# Recognition of a YopX-Domain Protein by a Helical Minibinder

The target is a YopX protein domain-containing protein from Flavobacteriales.

Target sequence: MKNTYKRMPEQIRIDYEDLTETKKVNIYTGGLYMDYKGEPFTGFAVGTDYASGKREVTWEQQYVKGEGIGWSIDYYNNGMIKNESLDIGATNVYFVEYDEEGNSLGDNFFAEDLLEELCEIIGEDPKNAKPLELN

Starting binder sequence: MVEELEEALRNTKMAQQNFHYLVKKGGVDIEIAEEVLLAYSQAIWKLRKAIKIERYKEAFRELFG

The predicted pose of the binder on its target:
């Protein structure tokens, strides 16, 4: 169950603390460029804590060539997904929220016209921009 | 309180998005836009760290008291 990522689980996951901010912003996307070991990062950075006594993933952010592009996921303390978004930097394209039992509380597109381009960039199927069946 | 910090994080992301919309409309000097967008990104990262710290404090309180 640990490290069972639901969105694009084949991509690399690293601890967000291993990222280095570059102090450069892409004006078009509104996002900050991030490096990993001296190179633009592609994959997921994860936030973790040990508040439960074990390493827990509390959030994830997808990157493509240093930019925050793709999935952004927050988790409840119980490990269930709290919400998910598809973003291009500062622009939210899709958003879905869940309760602690995994039931969808609703979803919405905020820039649906950008969905296909975003999915092409990250290698995602646009049909996956919908609530997960978490139980 | 973790919930209040999470609300602050959501509000900061919203503000970042709204500001970026103004930048895309071309009404903001480029150097100012870069500085403000950088500040928003840094604030978001700092808020995530603050949430992590506060969750750790709450766990300690439950454990010891």
């Amino acid at each position: 169950m640990k490290n069972t990522y639901k969105r694009m689980p084949e991509q690399i996951r690293i601890d967000y603390e291993d990222l280095t901010e570059t102090k450069k912003v892409n004006i078009y996307t509104g996002g900050l460029y991030m490096d990993y070991k001296g190179e633009p990062f592609t994959g997921f950075a994860v936030g973790t804590d040990y508040a439960s006594g074990k390493r827990e993933v509390t959030w994830e952010q997808q990157y493509v060539k240093g930019e925050g592009i793709g999935w952004s996921i927050d988790y409840y303390n119980n490990g269930m997904i709290k919400n998910e978004s598809l973003d291009i930097g500062a622009t939210n394209v899709y958003f879905v929220e869940y309760d602690e039992e995994g039931n969808s509380l609703g979803d919405n597109f905020f820039a649906e016209d950008l969905l296909e381009e975003l999915c092409e960039i990250i290698g995602e199927d646009p049909k996956n921009a919908k609530p997960l069946e978490l139980n | 309180m973790v919930e209040e910090l999470e609300e602050a994080l959501r509000n900061t992301k919203m503000a970042q998005q709204n500001f970026h919309y103004l930048v895309k409309k071309g009404g903001v000097d480029i150097e100012i836009a870069e500085e403000v967008l950088l500040a928003y990104s840094q604030a978001i990262w700092k808020l995530r760290k603050a949430i992590k710290i506060e969750r750790y404090k709450e766990a300690f309180r439950e454990l010891f008291g």

Nobody has measured binding here; both the structures and the effects described below were computed by a structure prediction model.

## Helix 2 beside E17 and E21

The first candidate carried Q42E + K52R, both on the binder's helix 2. In the starting design, which was the first running best, Q42 hydrogen-bonded to target E21. K52 formed a salt bridge with target E17, hydrogen-bonded to the backbone of T48 and packed on D49. The pair was predicted to diminish binding, so the starting design remained the running best. E42 now formed a salt bridge with target K23, while R52 kept E17 and T48 but lost its packing on D49. One possible reason is that E42 brought a negative charge close to the target's own E21, though the two mutations cannot be separated.

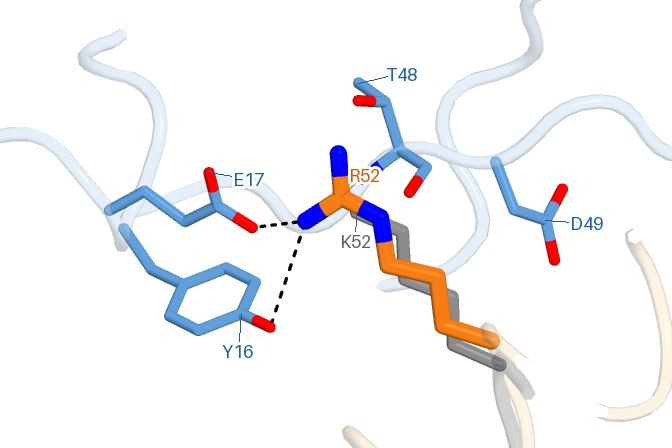
Close-up of K52R near target residues Y16, E17, T48 and D49, with the old side chain in gray, the new one in orange and the target in blue. Each close-up shows one of several predicted models, with close polar atoms joined by dashes; the text counts only contacts that most of the models share.

## Helix 1 at the A90 loop

Next came Q16M + Q17D, neighbors on the binder's helix 1. Q16 packed on target A90, in a loop, and Q17 only grazed A90 and N92. Predicted affinity fell sharply, and the running best was unchanged. The model could not place this variant reliably against the target, so no new contacts can be read. The old contacts were modest and do not explain so large a drop.

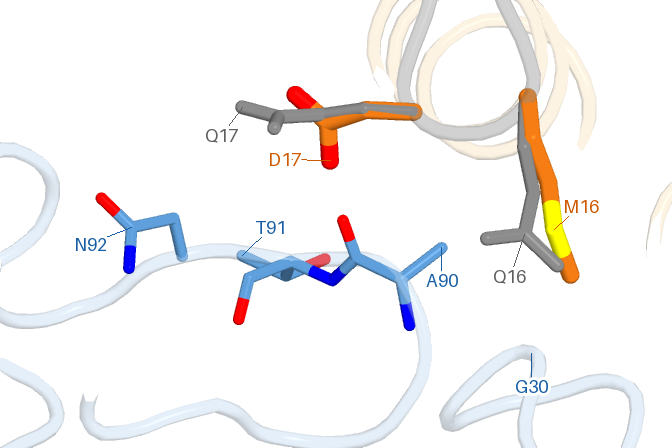
Close-up of Q16M + Q17D near target residues G30, A90, T91 and N92.

## Helix 2 across the strands

Q42I + R55N returned to helix 2. Q42 still held its hydrogen bond to target E21; farther along the helix, R55 made a salt bridge with D49, packed on T58 and hydrogen-bonded to N77. The calculation strongly disfavored the pair, which was dropped. No dependable arrangement emerged for either new side chain. A likely factor is lost polarity and charge: isoleucine cannot hydrogen-bond to E21 through its side chain, and neutral asparagine cannot form a salt bridge with D49.

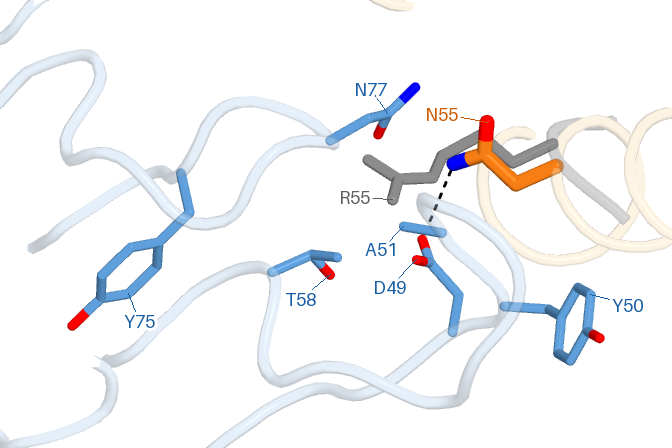
Close-up of R55N near target residues D49, Y50, A51, T58, Y75 and N77.

The following candidate, Q16S + R48M, touched both helices. Q16 packed on target A90, while R48, on helix 2, packed on W59 and formed a salt bridge with D74, both strand residues. Binding was predicted to diminish greatly, leaving the running best in place. Again the variant had no trustworthy pose. Methionine might still pack against W59, but it has no charge to offer D74, which may be part of the cause.

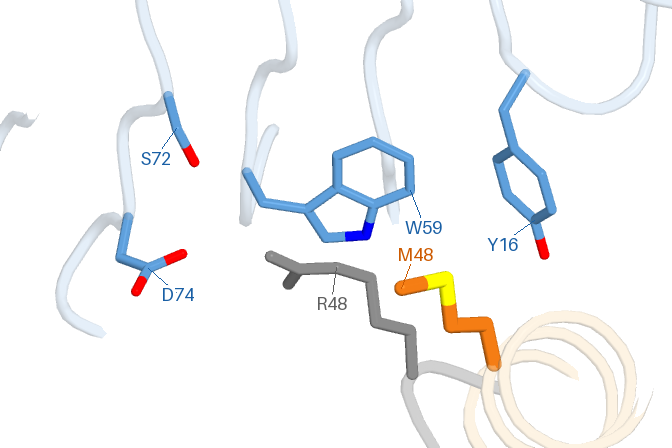
Close-up of R48M near target residues Y16, W59, S72 and D74.

L37N + R48T changed two helix 2 positions. L37 packed on target V25, I27 and G30, in the loops, and R48 made the contacts with W59 and D74 just described. This pair, too, was heavily disfavored by the calculation and was not kept. The prediction was too uncertain to show what N37 or T48 would touch. Polar asparagine is probably a poor match for the greasy surface of V25 and I27, and threonine lacks arginine's charge; either change could have contributed.

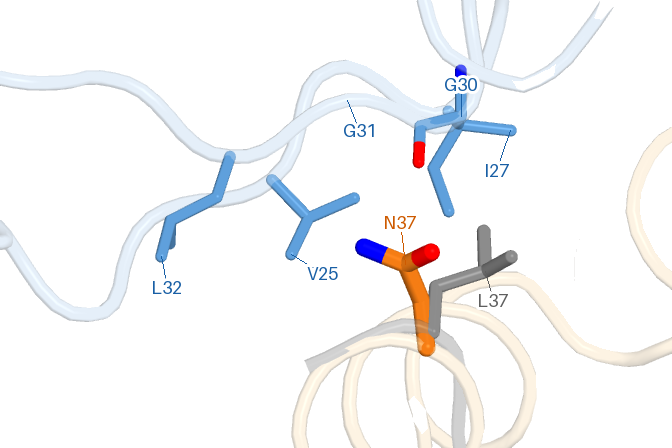
Close-up of L37N, with the variant laid onto the earlier design's pose, near target residues V25, I27, G30, G31 and L32.

R48Y + Y56F put an aromatic residue at position 48 and removed a hydroxyl group at position 56, also on helix 2. R48 had its packing on target W59 and its salt bridge with D74; Y56 packed on Y50 and A51. Predicted affinity fell a long way, so neither mutation was carried forward. The model settled on no clear placement. Tyrosine could in principle stack on W59, but it cannot replace the positive charge facing D74, a plausible though unisolated cause.

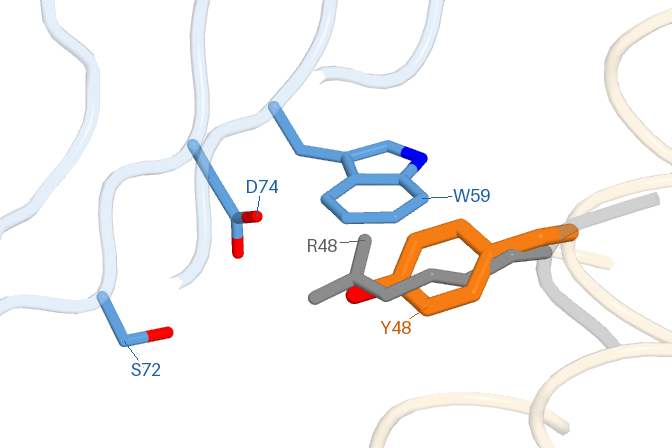
Close-up of R48Y near target residues W59, S72 and D74.

## The two helices at K82, D49 and the loops

E6D + R55H altered one charged residue on each helix. E6, on helix 1, formed a salt bridge with target K82, and R55 had its contacts with D49, T58 and N77. The candidate was disfavored, though not drastically, and the running best stood. H55 kept a hydrogen bond to D49 and packed on it, but no longer reached T58 or N77. D6 held no steady contact with the target, and nearby A59 lost its packing on A51. Aspartate is shorter than glutamate, which may explain the lost link to K82.

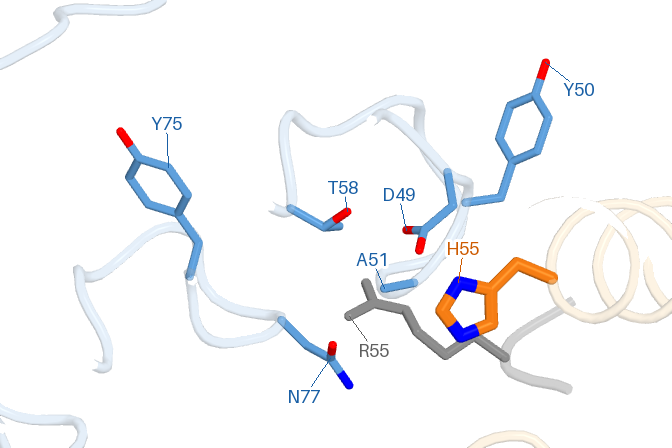
Close-up of R55H near target residues D49, Y50, A51, T58, Y75 and N77.

L37V + R55K made two conservative changes on helix 2. L37 packed on target V25, I27 and G30; R55 contacted D49, T58 and N77. Binding was predicted to weaken, and the pair was discarded. K55 preserved the salt bridge with D49 and the hydrogen bond to N77, but not the packing on T58. V37 touched V25, G30 and G31 and lost I27. Elsewhere, H20 gained T91 and packing on Y28 but lost its hydrogen bonds to the backbone of I27 and Y28, E34 came to pack on V25, and the E6 salt bridge with K82 disappeared. Valine's smaller side chain may fill the loop surface less well.

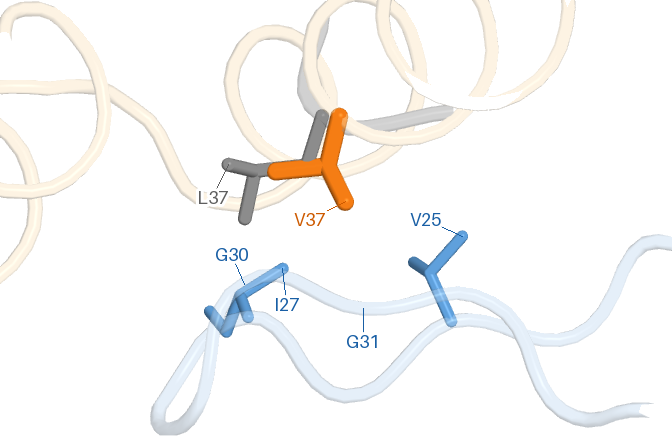
Close-up of L37V near target residues V25, I27, G30 and G31.

L38V + R48D combined a small trim with a reversal of charge, both on helix 2. L38 packed on target K23 and V25, and R48 packed on W59 and paired with D74. The predicted loss was large, and the running best did not change. No reliable contacts could be assigned to the new residues. Aspartate at position 48 would face D74 with the same negative charge, so repulsion is a reasonable suspect, although L38V was present as well.

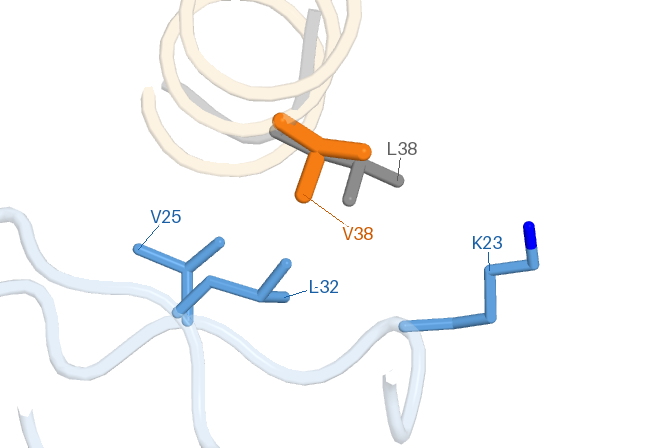
Close-up of L38V, with the variant laid onto the earlier design's pose, near target residues K23, V25 and L32.

## The far end of helix 2

Y56L was tested alone. Y56 packed on target Y50 and A51, near the end of helix 2. The change was predicted to boost binding, and the design carrying L56 became the running best. Oddly, leucine touched Y50 and A51 less than tyrosine had. The contacts therefore do not explain the gain, but with no second mutation present, the effect belongs to this substitution.

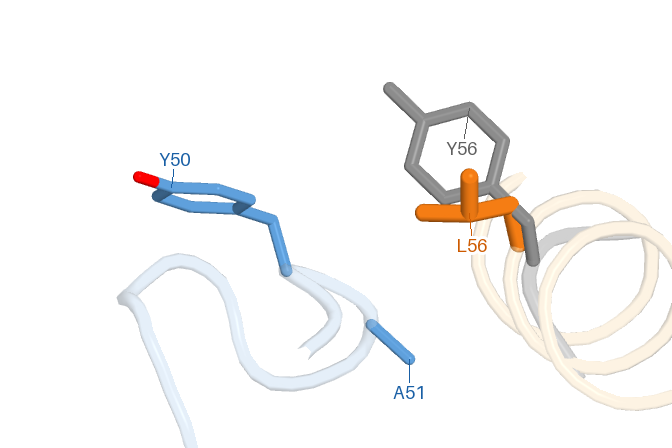
Close-up of Y56L near target residues Y50 and A51.

Q17A + K52P was built on that design. Q17, on helix 1, only brushed target A90 and N92, whereas K52, on helix 2, held E17, the backbone of T48 and D49. Predicted affinity fell, and the design with L56 stayed the running best. P52 still packed on D49 but lost both the salt bridge and the hydrogen bond, while A17 grazed only A90. E6 also lost K82, and L38 lost L32. Proline has no charge for E17 and tends to disrupt helices, so it may have contributed to the loss.

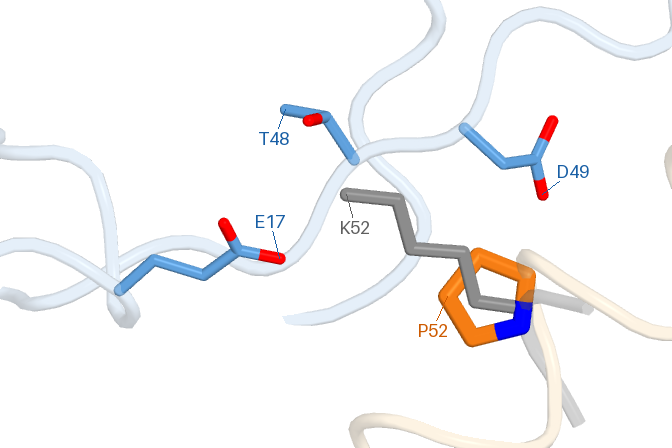
Close-up of K52P near target residues E17, T48 and D49.

L37F + L56F placed two phenylalanines on helix 2. L37 packed on target V25, I27 and G30, and L56 lightly touched Y50 and A51. The calculation came out strongly against the pair, and L37 and L56 were both retained. The variant's position on the target was too uncertain to interpret. Phenylalanine is bulkier than leucine and may not fit at one or both sites, but the candidate cannot say which.

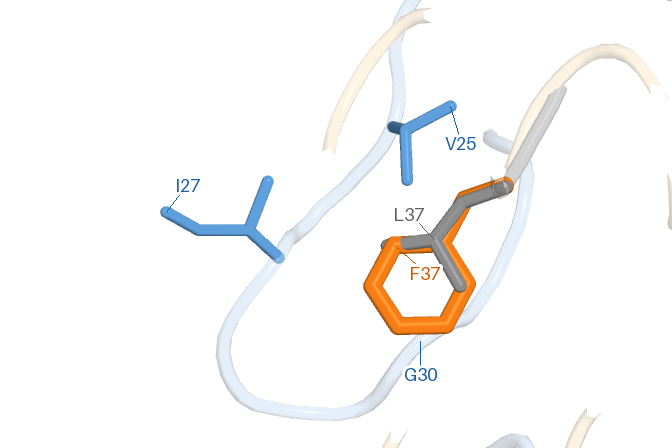
Close-up of L37F near target residues V25, I27 and G30.

L56I + A59P stayed at this end of the helix. L56 had its light contact with target Y50 and A51, and A59 packed on A51. Binding was predicted to drop severely, so the running best was kept. Neither new residue held a steady contact. R55 gained packing on D49, but E6 lost K82, L38 lost L32 and Q42 lost its hydrogen bond to E21. Proline's tendency to disrupt helices is a likely contributor.

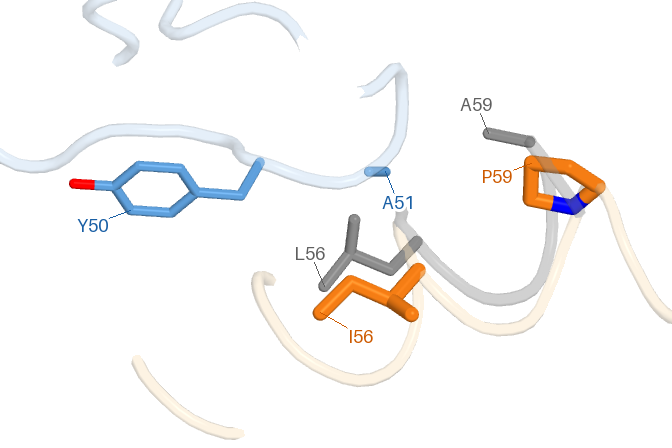
Close-up of L56I + A59P near target residues Y50 and A51.

## From the A90 loop to K23 and L32

Q16R + L38Y joined a change on helix 1 to one on helix 2. Q16 packed on target A90, and L38 packed on K23 and L32 in the running best. The pair was favored by the calculation, and both mutations were carried forward alongside L56. R16 still packed on A90 and Y38 on K23 and L32. The visible difference lay next door: Q17 now packed on A90 and T91 and hydrogen-bonded to the backbone of N92. In exchange, K24 lost a hydrogen bond to T91 and Q42 lost the one to E21. The firmer hold of Q17 may account for the gain, but neither mutation can claim it alone.

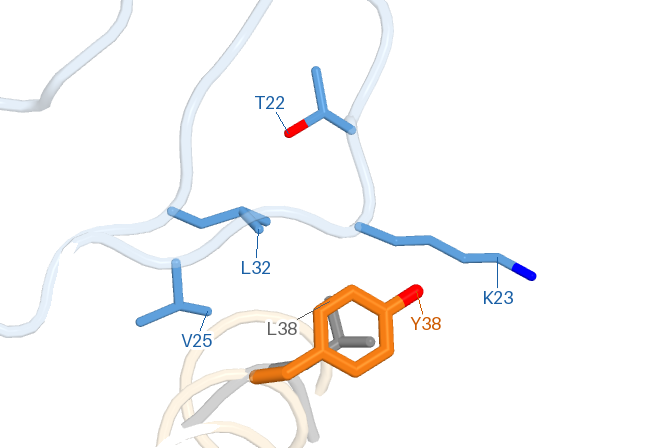
Close-up of L38Y near target residues T22, K23, V25 and L32.

## The loop around V25 and I27

I30V + E34S changed two residues on helix 2. I30 brushed target I27, and E34 brushed both V25 and I27. Predicted affinity declined, and the running best remained the design with R16, Y38 and L56. V30 packed on I27 more firmly than isoleucine had, but S34 barely reached V25, and W45 lost its packing on M34. Serine's small size may have cost some contact, though this pair does not show which mutation mattered.

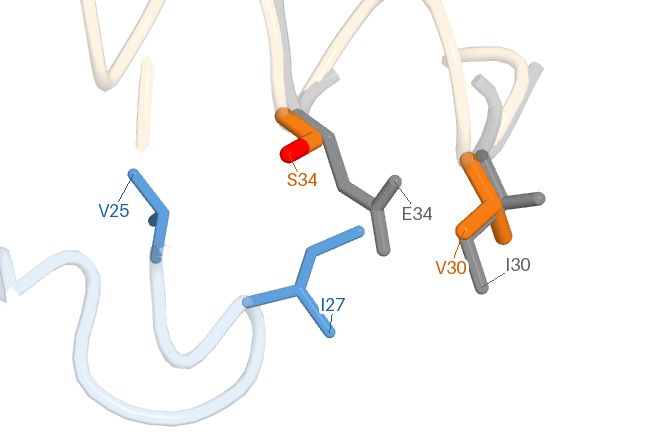
Close-up of I30V + E34S near target residues V25 and I27.

H20W + L37T reached the same loop from both helices. H20, on helix 1, hydrogen-bonded to the backbone of target I27, Y28 and G30 and packed on T29, G30 and A90. L37, on helix 2, packed on V25 and G30. The candidate was predicted to bind far less well and was not kept. W20 packed broadly, on I27, Y28, T29, G30 and A90, but made none of histidine's hydrogen bonds. T37 still touched V25 and G30, while Q17 lost A90 and T91 and W45 lost M34. The missing hydrogen bonds at position 20 are a plausible cause, with L37T a possible partner.

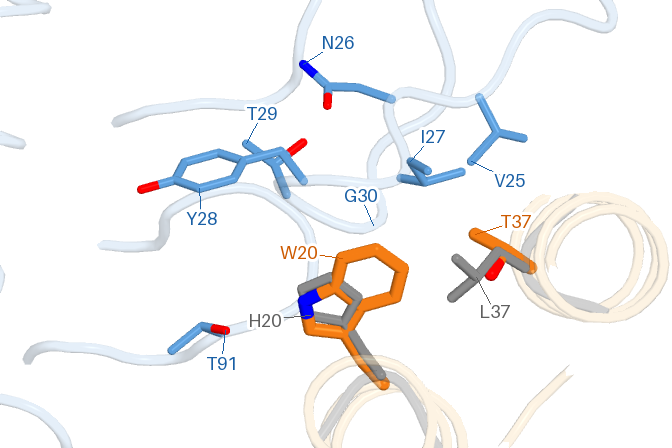
Close-up of H20W + L37T near target residues V25, N26, I27, Y28, T29, G30 and T91.

I30V then appeared by itself. I30 only brushed target I27. Predicted affinity was essentially unchanged, and the running best kept isoleucine. V30 again packed on I27, a contact that evidently counted for little in the calculation. Since this mutation was neutral alone, the earlier decline with I30V + E34S probably depended on E34S, either directly or in combination.

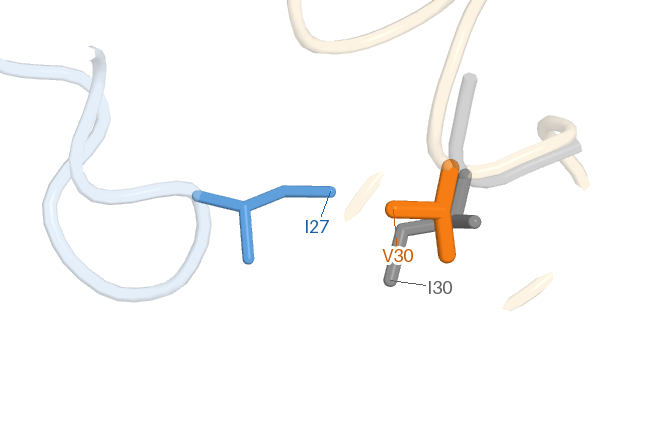
Close-up of I30V near target residue I27.

## Helix 2 between Y16 and E21

Y38L + W45R restored leucine at position 38 and replaced a large aromatic residue with a charged one. Y38 packed on target K23 and L32, and W45 packed on Y16 and M34. The pair was predicted to boost binding, and both mutations entered the running best. R45 hydrogen-bonded to Y16, packed on Y16 and E21, and formed a salt bridge with E21. L38 packed on K23 and V25. Q42 regained its hydrogen bond to E21 and also packed on it, E34 packed on V25, and L56 lost A51. The new positive charge beside E21 is a likely source of the gain, but the return of L38 may have helped.

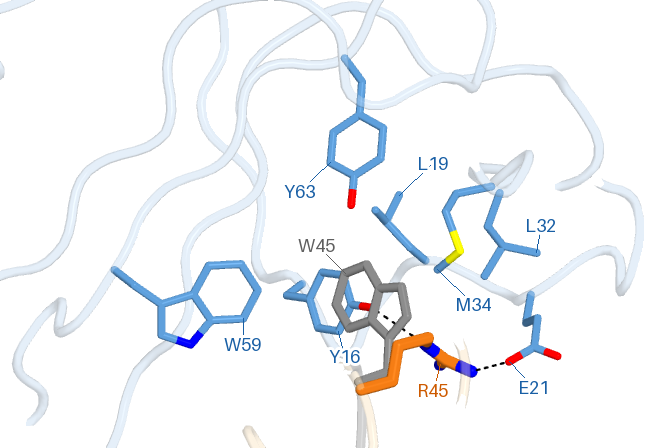
Close-up of W45R near target residues Y16, L19, E21, L32, M34, W59 and Y63.

## H20 over the Y28–G30 loop

H20K was a single change on helix 1. H20 still hydrogen-bonded to the backbone of target I27, Y28 and G30 and packed on T29, G30 and A90. Binding was predicted to diminish greatly, and histidine was retained. The model gave K20 no dependable position. Lysine can hydrogen-bond but lacks histidine's flat ring, which may matter for packing here. With nothing else altered, the loss can be assigned to this mutation.

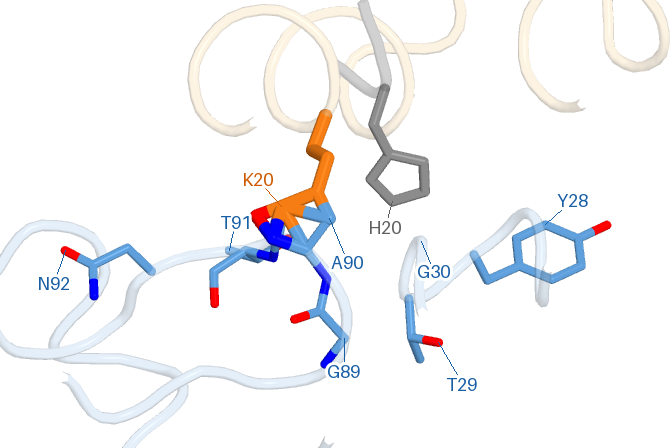
Close-up of H20K near target residues Y28, T29, G30, G89, A90, T91 and N92.

The overall best was therefore the design that already carried R16, L38, R45 and L56. It differs from the start by Q16R + W45R + Y56L, and its predicted affinity is far higher.

Final binder sequence: MVEELEEALRNTKMARQNFHYLVKKGGVDIEIAEEVLLAYSQAIRKLRKAIKIERLKEAFRELFG

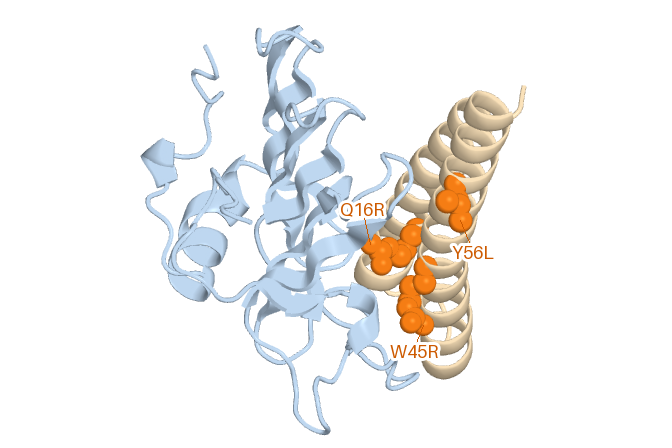
The whole final complex, with the target in pale blue, the binder in pale orange and the side chains that differ from the start shown as orange spheres.

## What this target wants from a binder

The predictions favor positive side chains on helix 2 facing the target's acids: R45 at E21, R48 at D74, K52 at E17 and R55 at D49. At position 48, methionine, threonine, tyrosine and aspartate all came with large predicted losses, though always beside another mutation. Position 55 tolerated histidine or lysine better than asparagine, but no replacement improved on arginine. Even K52R, which kept the charge, came with a loss, again in a pair.

Against the loops, the predictions favor L37 over V25 and G30; asparagine, valine, phenylalanine and threonine all accompanied losses. L38 is less strict, since tyrosine appeared in one improved pair and leucine in the next. H20 is the clearest requirement on helix 1: lysine alone was very costly, and tryptophan, in a pair, lost the hydrogen bonds to the loop backbone. Nearby, Q17 is best kept to hold A90, T91 and N92, and R16 suits its neighborhood, although its own effect was never isolated.

Q42 favors a neutral, polar side chain beside E21, and E6 a reach long enough for K82. L56 is preferred to tyrosine, for reasons the contacts leave open, while position 30 accepts isoleucine or valine equally. What to avoid, on this evidence, is negative charge facing D74, loss of the positive charges that meet the target's acids, and proline within helix 2.